Engineer: The target is a CUB domain of human cubilin: CGGSLPNTPEGNFTSPGYDGVRNYSRNLNCEWTLSNPNQGNSSISIHFEDFYLESHQDCQFDVLEFRVGDADGPLMWRLCGPSKPTLPLVIPYSQVWIHFVTNERVEHIGFHAKYSFT

The starting antibody Fv, numbered sequentially along each chain, is: VH: EVQLVQSGAEVKKPGSSVKVSCKASGYGLNYADVHWVRQAPGQGLEWIGEIDTLRDKTKYNQKFKDRATLTVDKSTSTAYMELSSLRSEDTAVYYCARILVPSYGSIIYVWGQGTLVTVSS VL: DIQMTQSPSSVSASVGDRVTITCKASQSVGLFLAWYQQKPGKSPKLLIYKASNLQSGVPSRFSDSGSGTDFTLTISSLQPEDFATYFCQQTLSSPYTFGGGTKVEIK

Predicted starting complex, target first:
Amino acid sequence: CGGSLPNTPEGNFTSPGYDGVRNYSRNLNCEWTLSNPNQGNSSISIHFEDFYLESHQDCQFDVLEFRVGDADGPLMWRLCGPSKPTLPLVIPYSQVWIHFVTNERVEHIGFHAKYSFT
Amino acid sequence: EVQLVQSGAEVKKPGSSVKVSCKASGYGLNYADVHWVRQAPGQGLEWIGEIDTLRDKTKYNQKFKDRATLTVDKSTSTAYMELSSLRSEDTAVYYCARILVPSYGSIIYVWGQGTLVTVSS
Amino acid sequence: DIQMTQSPSSVSASVGDRVTITCKASQSVGLFLAWYQQKPGKSPKLLIYKASNLQSGVPSRFSDSGSGTDFTLTISSLQPEDFATYFCQQTLSSPYTFGGGTKVEIK
């Protein structure tokens, strides 16, 4: 799982095997990169159609993590739990690194995220 | 509810080493960026380095990279900073800190209480 | 390394005053800047982490502005608990350098 996401004007990505019904697998480690091909003041907007990961107040079990640029970039967000973000996540940069990690326990339906470039 | 509790103050001689511990309570350190920062008496803040426990990767301020070592023991939820070849100018309060991101909507940055390291002859 | 220049180094003010602190980066840090408050004998406390769109639970009298190289922290109506030292930090690239600090004192 993971890889470079398409740089089309709109796209999506999901937890592996997402179908809205079945739970994601244990011990996942997925890394995506997403690059806005537009020059200048580029941003990336991400919103969730569906989101349910194992809950933890500090996301120490299952986590969807966003960093600006690459794996060494500034942390933007760590997400877990049953609450779908209702507002778009806006990364004020032309590239984002996205990381999904799951532990050996408790699985849920995962996520379905959509992205667009601005 | 989340606390970072650091080891107690230390008095060291020049040329020796110090190892400061930082124990997380409430939450673990499995997926964390743990930062170390120091503050000399009456001075500003200086970033020493970080350890990314998710990827097992460290970054160091070049000023310290040959003398500082950052580690984490995940089984005890304890981060460590070791500084070797101590000099009098290393006298400072040493802090550990990490970002908490409790669900979408806020960032909280938790700091330990600080550990005074005094380097004197 | 990115140098962070903070001014003023100190300010004397009264309760109710508006206080403005500036922070200048030697090169652009975009929106990757944080502001901290530190009281004597205490650890720093994060006030603002500008880039994330997440907000800390900080009183509304604290606000920031700027991007790139020039940033300001404003306390719109100073309260007794706001007498402290304030630091900026760039969070774009390591080493994550701090400004020299601004001490806000009772006039």

Analyst: Every structure and effect here is computed rather than measured, based on how a prediction model rates the interface.

Engineer: What comes of heavy-chain Y31E, D33Q and D52H with light-chain S52F?

Analyst: Heavy-chain Tyr31 lies against target Gln60, Phe61, Val63 and Val101, and Asp33 pairs with target Arg67 and Arg78; the other two make glancing contact. Predicted affinity falls sharply, leaving no reliable pose. Losing both the ring and the salt bridges may explain it.

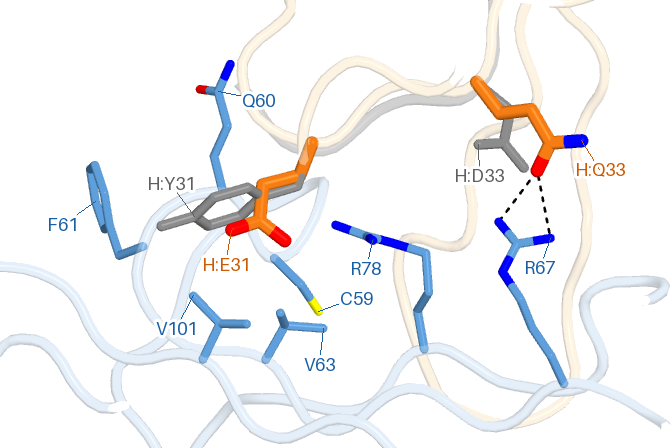
Heavy-chain Y31E and D33Q, old side chains gray and new ones orange, are shown with target Phe61, Arg67 and Arg78 in blue. Each close-up shows one of several predicted models, with close polar atoms joined by dashes; the description keeps to bonds found in a majority of the models.

Engineer: And heavy-chain D33E, L54S, L100R and Y104G?

Analyst: Asp33 holds those target arginines, Leu54 meets target His99, Leu100 target Asp58, and Tyr104 target Leu79, Pro85 and Leu89. Predicted affinity falls. Arg100 pairs with target Asp58, but heavy-chain Arg98 loses that bridge, and Glu33 keeps only target Arg67. Reduced hydrophobic packing probably contributes.

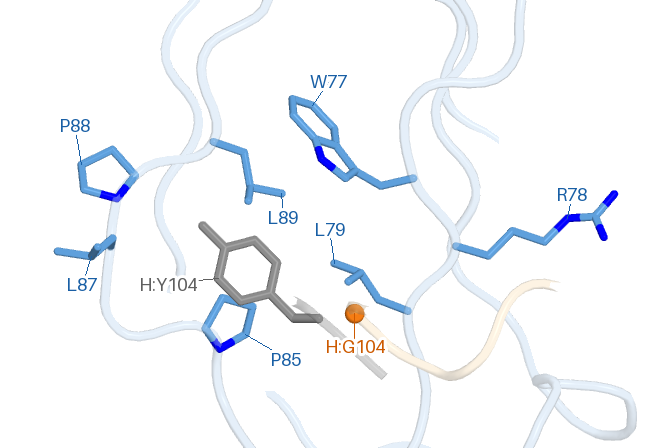
Heavy-chain Y104G is shown with target Leu79, Pro85 and Leu89.

Engineer: What about heavy-chain K59R and Y104V with light-chain A51V and L54W?

Analyst: Lys59 hydrogen-bonds to target Asp72, Tyr104 covers that hydrophobic patch, Ala51 grazes target Met76, and Leu54 meets target Trp77. Predicted affinity holds steady. Val51 gains packing against target Met76 and Pro92, perhaps offsetting what Val104 and Trp54 give up.

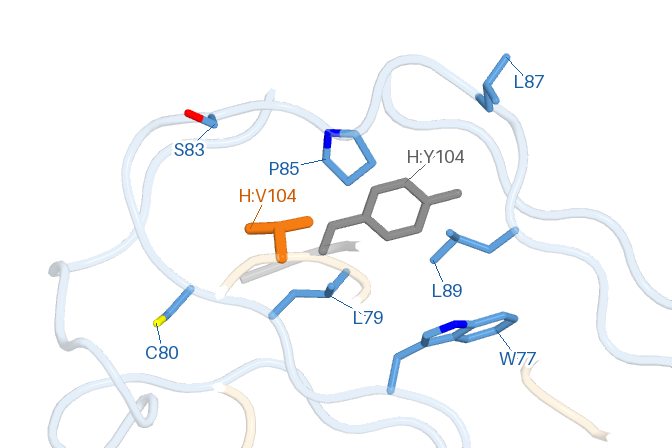
Heavy-chain Y104V appears with target Leu79, Ser83 and Pro85.

Engineer: Heavy-chain Y31K and D52R?

Analyst: Tyr31 covers target Val63 and Val101, while Asp52 brushes target Arg67. Predicted affinity barely moves. Lys31 preserves the valine contacts, and Arg52 hydrogen-bonds to the target backbone from Ala71 to Gly73. Heavy-chain Asp33 loses its bridge to target Arg78, possibly cancelling the benefit.

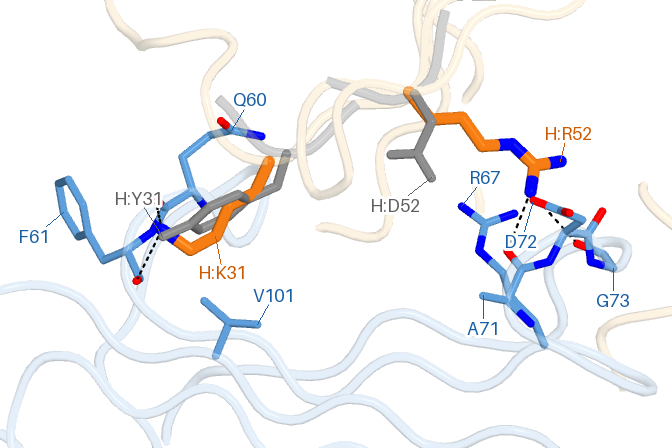
Heavy-chain Y31K and D52R appear with target Gln60, Arg67 and Asp72.

Engineer: How do heavy-chain Y27H and G28H fare in CDR-H1?

Analyst: Tyr27 lines target His56, Gln57 and Asp58; Gly28 hardly reaches the target. Predicted affinity stays level. His27 largely lets go while His28 meets target His56, Gln60 and Phe61, apparently an even trade.

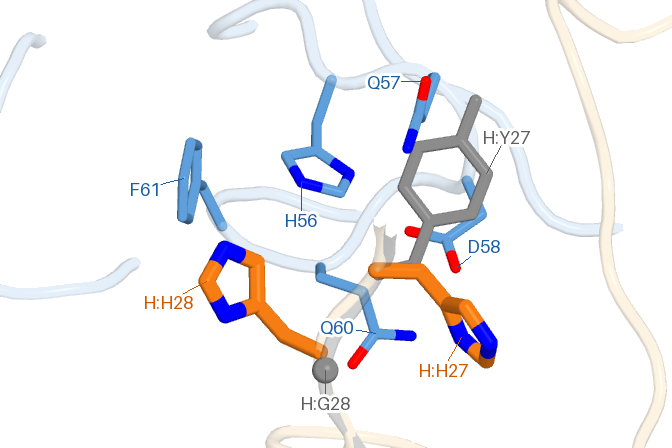
Heavy-chain Y27H and G28H are drawn with target His56, Gln57 and Gln60.

Engineer: And heavy-chain Y27N and G28V, replacing the same two residues?

Analyst: Predicted affinity rises, making this the current lead. Asn27 rests on target His56, and Val28 makes little contact. The benefit may be indirect: heavy-chain Asn30 and Tyr31 gain hydrogen bonds to the target backbone, and Asp52 pairs with target Arg78.

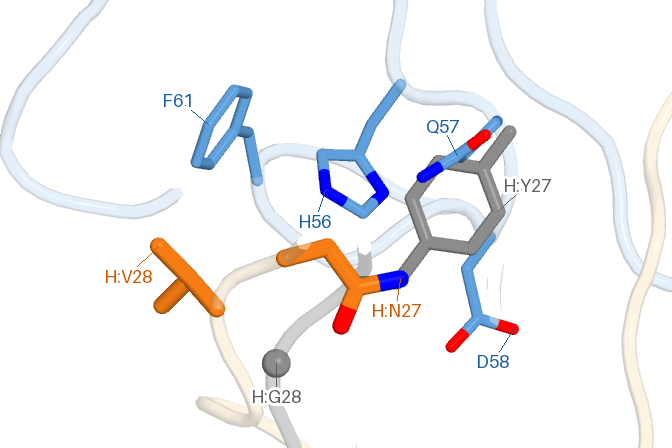
Heavy-chain Y27N and G28V appear near target His56 and Gln57, with the old binder overlaid on the new pose.

Engineer: What do heavy-chain R98D and Y104D do in CDR-H3?

Analyst: Arg98 pairs with target Asp58, and Tyr104 touches target Pro85. Predicted affinity falls steeply. Neither aspartate finds a lasting contact, and the binder shifts. Negative charge probably suits neither an acidic partner nor a hydrophobic patch.

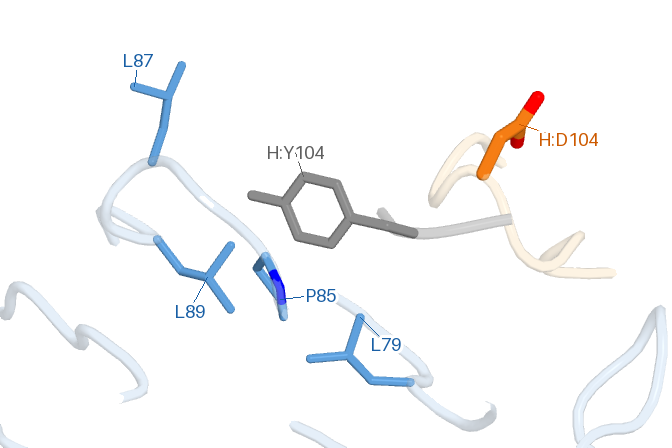
Heavy-chain Y104D is drawn with target Leu79, Pro85 and Leu89.

Engineer: Suppose heavy-chain N27Y alone restores the tyrosine?

Analyst: Asn27 touches target His56. Predicted affinity is essentially unchanged, although Tyr27 also reaches target Gln57, Asp58 and Gln60. That points to Val28 behind the earlier rise, perhaps through loop shape.

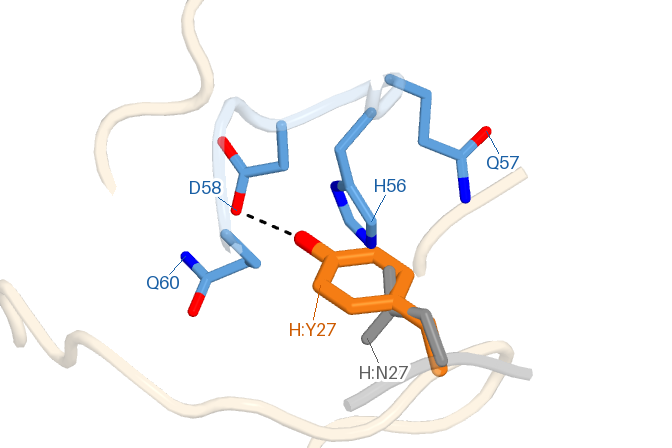
Heavy-chain N27Y appears with target His56, Gln57, Asp58 and Gln60.

Engineer: And heavy-chain N27Y, V28G, Y31N and I99L together?

Analyst: Asn27 and Val28 sit by target His56, Tyr31 covers the target valines, and Ile99 meets target Leu75. Predicted affinity falls. Leu99 keeps its contact, while Asn31 makes hydrogen bonds but leaves the valines. That loss, or undoing the earlier pair of mutations, could be responsible.

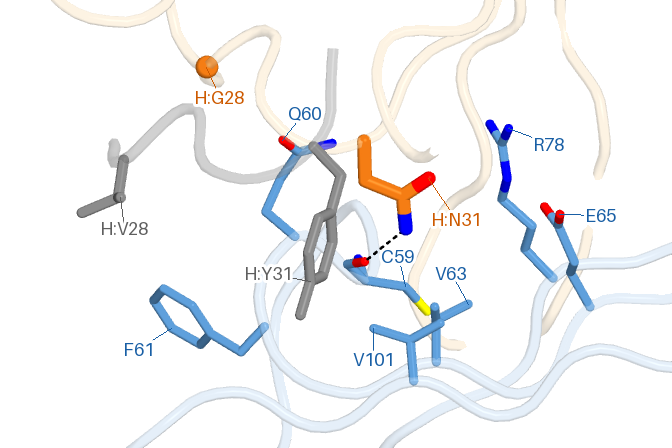
Heavy-chain Y31N and V28G are shown with target Gln60, Val63 and Val101.

Engineer: What about heavy-chain L100R by itself?

Analyst: Leu100 rests against target Asp58. Predicted affinity falls, despite a new salt bridge there. Heavy-chain Arg98 already serves that acid, so another arginine may add little, while heavy-chain Asn30, Asp52 and Leu54 lose contacts.

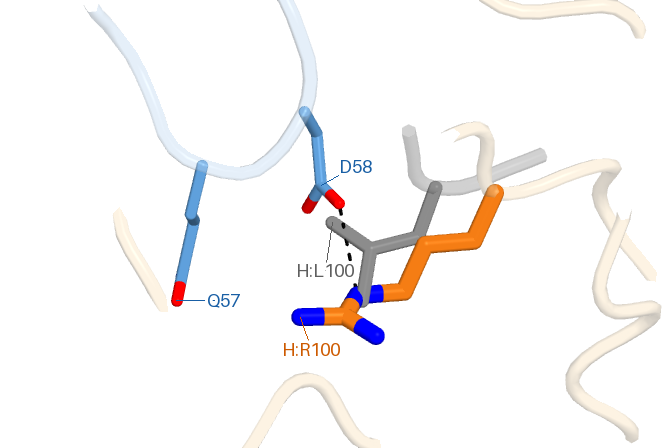
Heavy-chain L100R appears with target Gln57 and Asp58.

Engineer: Heavy-chain V28G, Y31K and D52R with light-chain A51W?

Analyst: Val28 and Ala51 only skim the target, Tyr31 covers its valines, and Asp52 bridges target Arg67 and Arg78. Predicted affinity rises slightly, and all four mutations enter the current lead. Lys31 and Arg52 repeat their backbone bonds; Trp51 lies against target Met76, Trp77 and Pro92 and bonds to the Met76 backbone. The tryptophan is a plausible contributor, though this round doesn't isolate it.

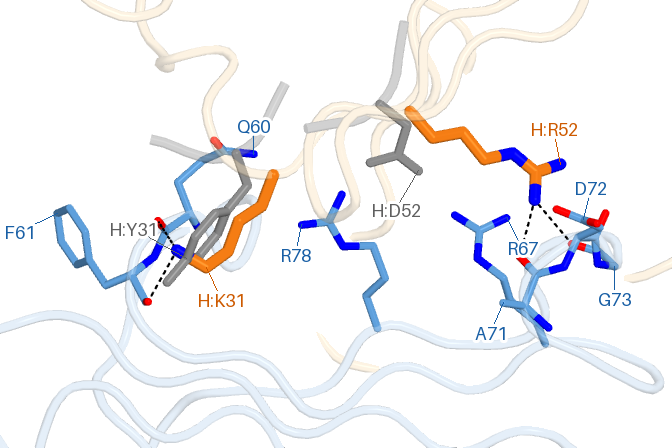
Heavy-chain Y31K and D52R are drawn with target Gln60, Arg67 and Asp72.

Engineer: What follows from heavy-chain K31N, R52V and S103Y with light-chain W51A?

Analyst: Lys31, Arg52 and Trp51 hold the contacts just described, while Ser103 grazes target Leu79. Predicted affinity falls, and the pose moves. Tyr103 reaches target Leu79, Pro85 and Leu89, apparently too little to replace the lost packing and backbone bonds.

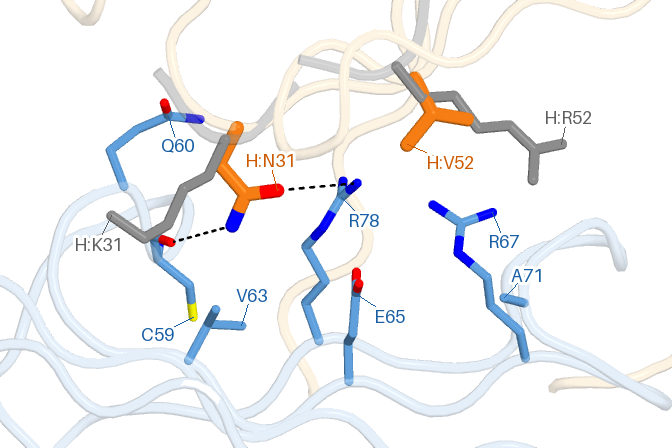
Heavy-chain K31N and R52V appear with target Gln60, Arg67 and Arg78.

Engineer: Heavy-chain N27Y, L100Y and P102F with light-chain T91V?

Analyst: Asn27 contacts target His56 and Gln57, Leu100 meets target Asp58, and the others are peripheral. There is no clear change in predicted affinity. Both tyrosines engage target Gln57 and Asp58, suggesting this loop accepts rings without rewarding them.

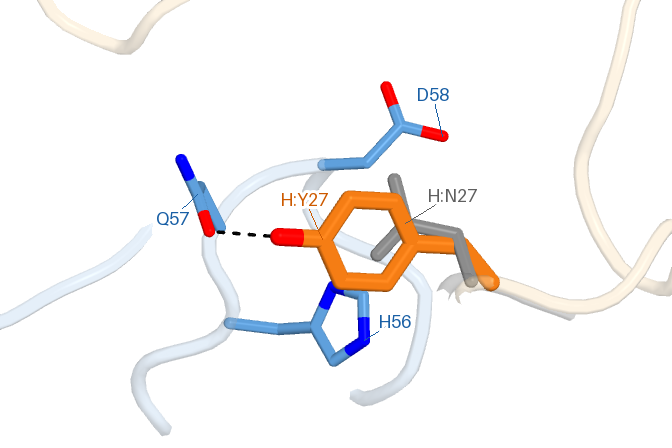
Heavy-chain N27Y is shown with target His56, Gln57 and Asp58.

Engineer: How about heavy-chain P102H and S103Y?

Analyst: Both original residues lightly brush the target around Arg78. Predicted affinity falls. Tyr103 meets target Cys80, His102 adds little, and heavy-chain Asn27 loses its bond to target Gln57. The contacts offer no clear explanation.

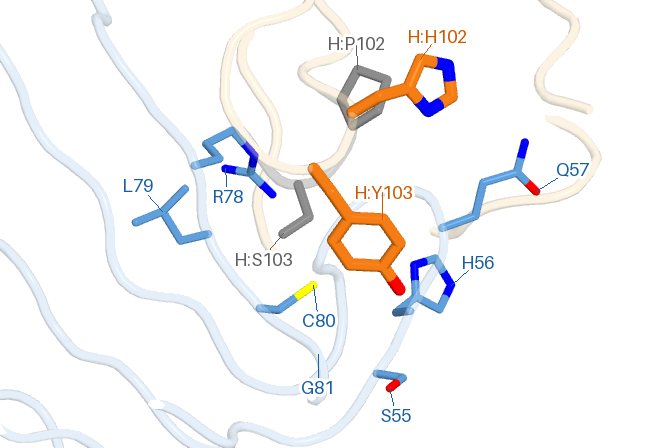
Heavy-chain P102H and S103Y appear with target Gln57, Arg78 and Cys80.

Engineer: And heavy-chain P102E with light-chain F32I?

Analyst: Pro102 makes scant contact, whereas Phe32 sits against target Val68, Pro74 and Tyr93. The fall in predicted affinity is large. Ile32 scarcely reaches that patch, and Glu102 has no stable partner. Losing the ring is the likelier cause, though it isn't isolated.

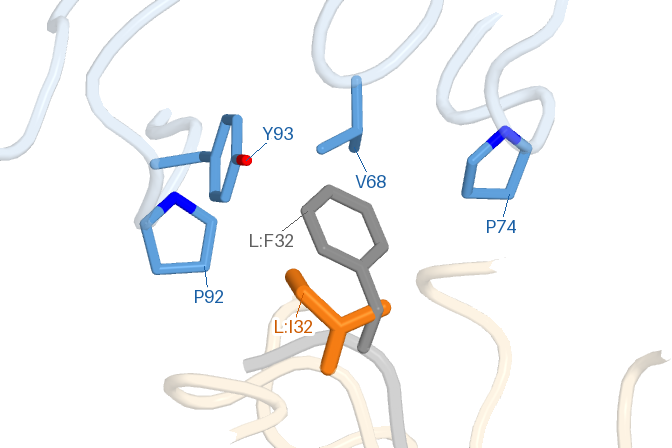
Light-chain F32I appears near target Val68, Pro74 and Tyr93, with the old binder overlaid on the new pose.

Engineer: What does heavy-chain I99T do?

Analyst: Ile99 now only grazes target Asp58 and Leu75. Predicted affinity rises, and this becomes the current lead. Thr99 also touches little, but heavy-chain Val101 gains a backbone bond to target Asp58, and Ile107 settles against target Leu75. The smaller side chain may let CDR-H3 seat better.

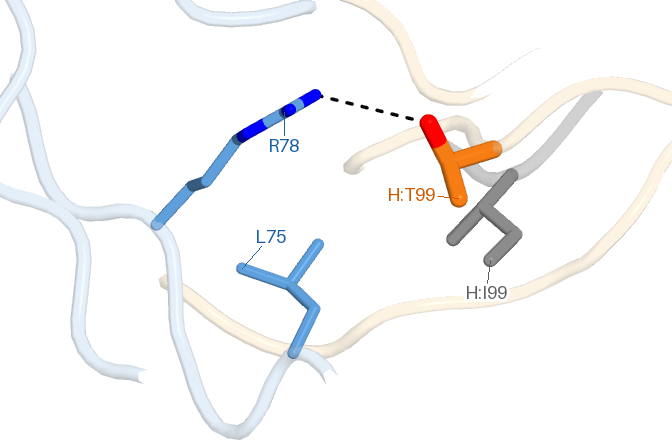
Heavy-chain I99T is drawn with target Leu75 and Arg78.

Engineer: Heavy-chain R52S, K59R and R98Q with light-chain W51H?

Analyst: Arg52 and Lys59 bond to the target backbone around Asp72, Arg98 pairs with target Asp58, and Trp51 covers target Met76. Predicted affinity remains similar. Ser52 and Gln98 largely disengage, but Arg59 gains a salt bridge to target Asp72, possibly compensating, and His51 retains target Met76.

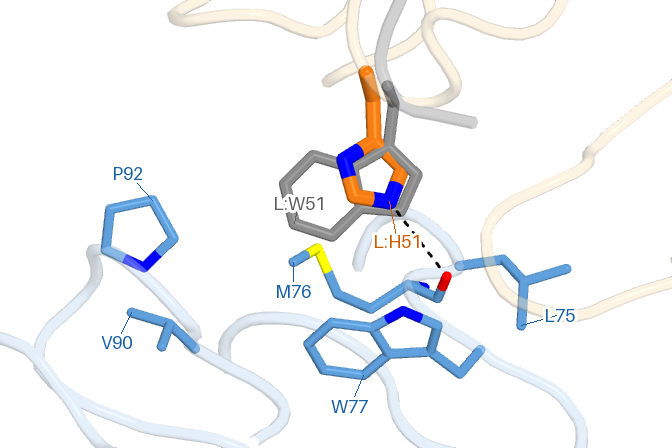
Light-chain W51H appears with target Met76, Trp77 and Pro92.

Engineer: What about heavy-chain K31E and L100H?

Analyst: Lys31 bonds to target Gln60 and Phe61 and covers the valines; Leu100 meets target Asp58. Predicted affinity falls a long way. The binder shifts, His100 disengages, and the new glutamate pairs with target Arg78 but leaves the valines. Unlike lysine, it cannot donate side-chain hydrogen bonds to backbone carbonyls, which may matter.

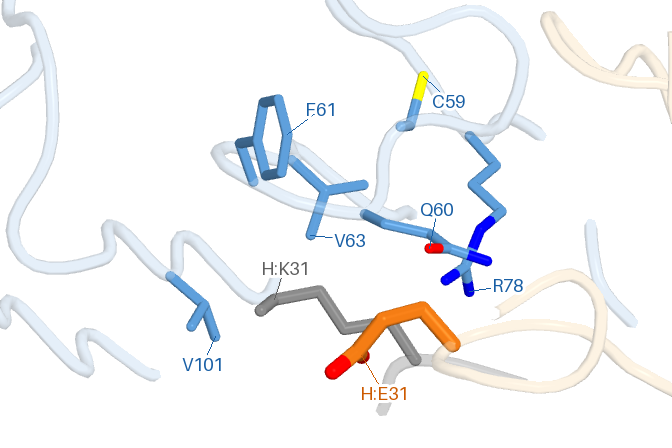
Heavy-chain K31E is shown with target Gln60, Val63 and Arg78.

Engineer: And heavy-chain K57H and P102D with light-chain G30Y and W51Y?

Analyst: Lys57 pairs with target Asp72, Trp51 covers target Met76, Trp77 and Pro92, and the others hardly touch. Predicted affinity is about the same. His57 hydrogen-bonds to target Asp72, Tyr30 meets target Tyr93, and Tyr51 keeps target Met76 and Pro92, so similar contacts seem to suffice. Asp102 has no steady partner.

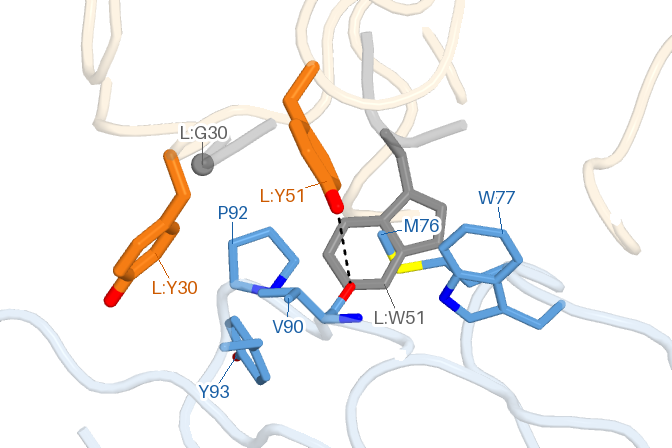
Light-chain W51Y and G30Y appear near target Met76, Pro92 and Tyr93, with the old binder overlaid on the new pose.

Engineer: Which design is best overall?

Analyst: The current lead carries heavy-chain Y27N, Y31K, D52R and I99T with light-chain A51W, and its predicted affinity is far above the start: VH: EVQLVQSGAEVKKPGSSVKVSCKASGNGLNKADVHWVRQAPGQGLEWIGEIRTLRDKTKYNQKFKDRATLTVDKSTSTAYMELSSLRSEDTAVYYCARTLVPSYGSIIYVWGQGTLVTVSS VL: DIQMTQSPSSVSASVGDRVTITCKASQSVGLFLAWYQQKPGKSPKLLIYKWSNLQSGVPSRFSDSGSGTDFTLTISSLQPEDFATYFCQQTLSSPYTFGGGTKVEIK

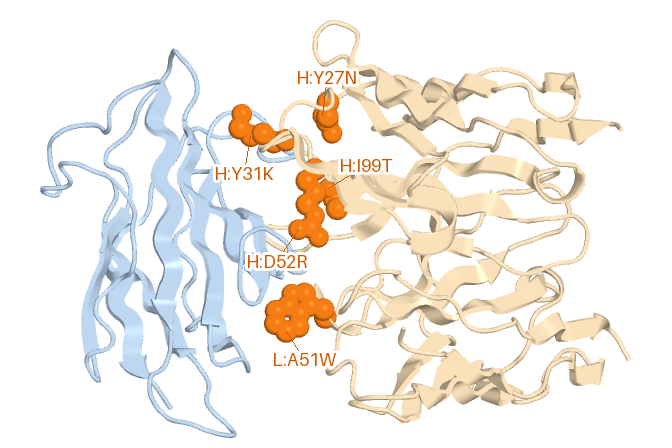
The final complex shows the target in pale blue, the binder in pale orange and the changed side chains as orange spheres.

Engineer: What does this target want from a binder?

Analyst: The predictions favor lysine or tyrosine at heavy-chain 31, able to cover target Val63 and Val101 while bonding to nearby backbone. They favor keeping heavy-chain Asp33 opposite target Arg67 and Arg78, and hydrogen-bond donors in CDR-H2 around target Asp72. In CDR-H3, threonine beats isoleucine at 99, and leucine beats arginine at 100. Aromatic residues at light-chain 32 and 51 suit the hydrophobic surface around target Pro74, Met76 and Pro92.

Mutations tried only in combination give less certain warnings: avoid glutamate or asparagine at heavy-chain 31, aspartates at 98 and 104, tyrosine at 103, and losing the light-chain Phe32 ring. Throughout, the predictions favor preserving packing and backbone hydrogen bonds over adding a salt bridge at their expense.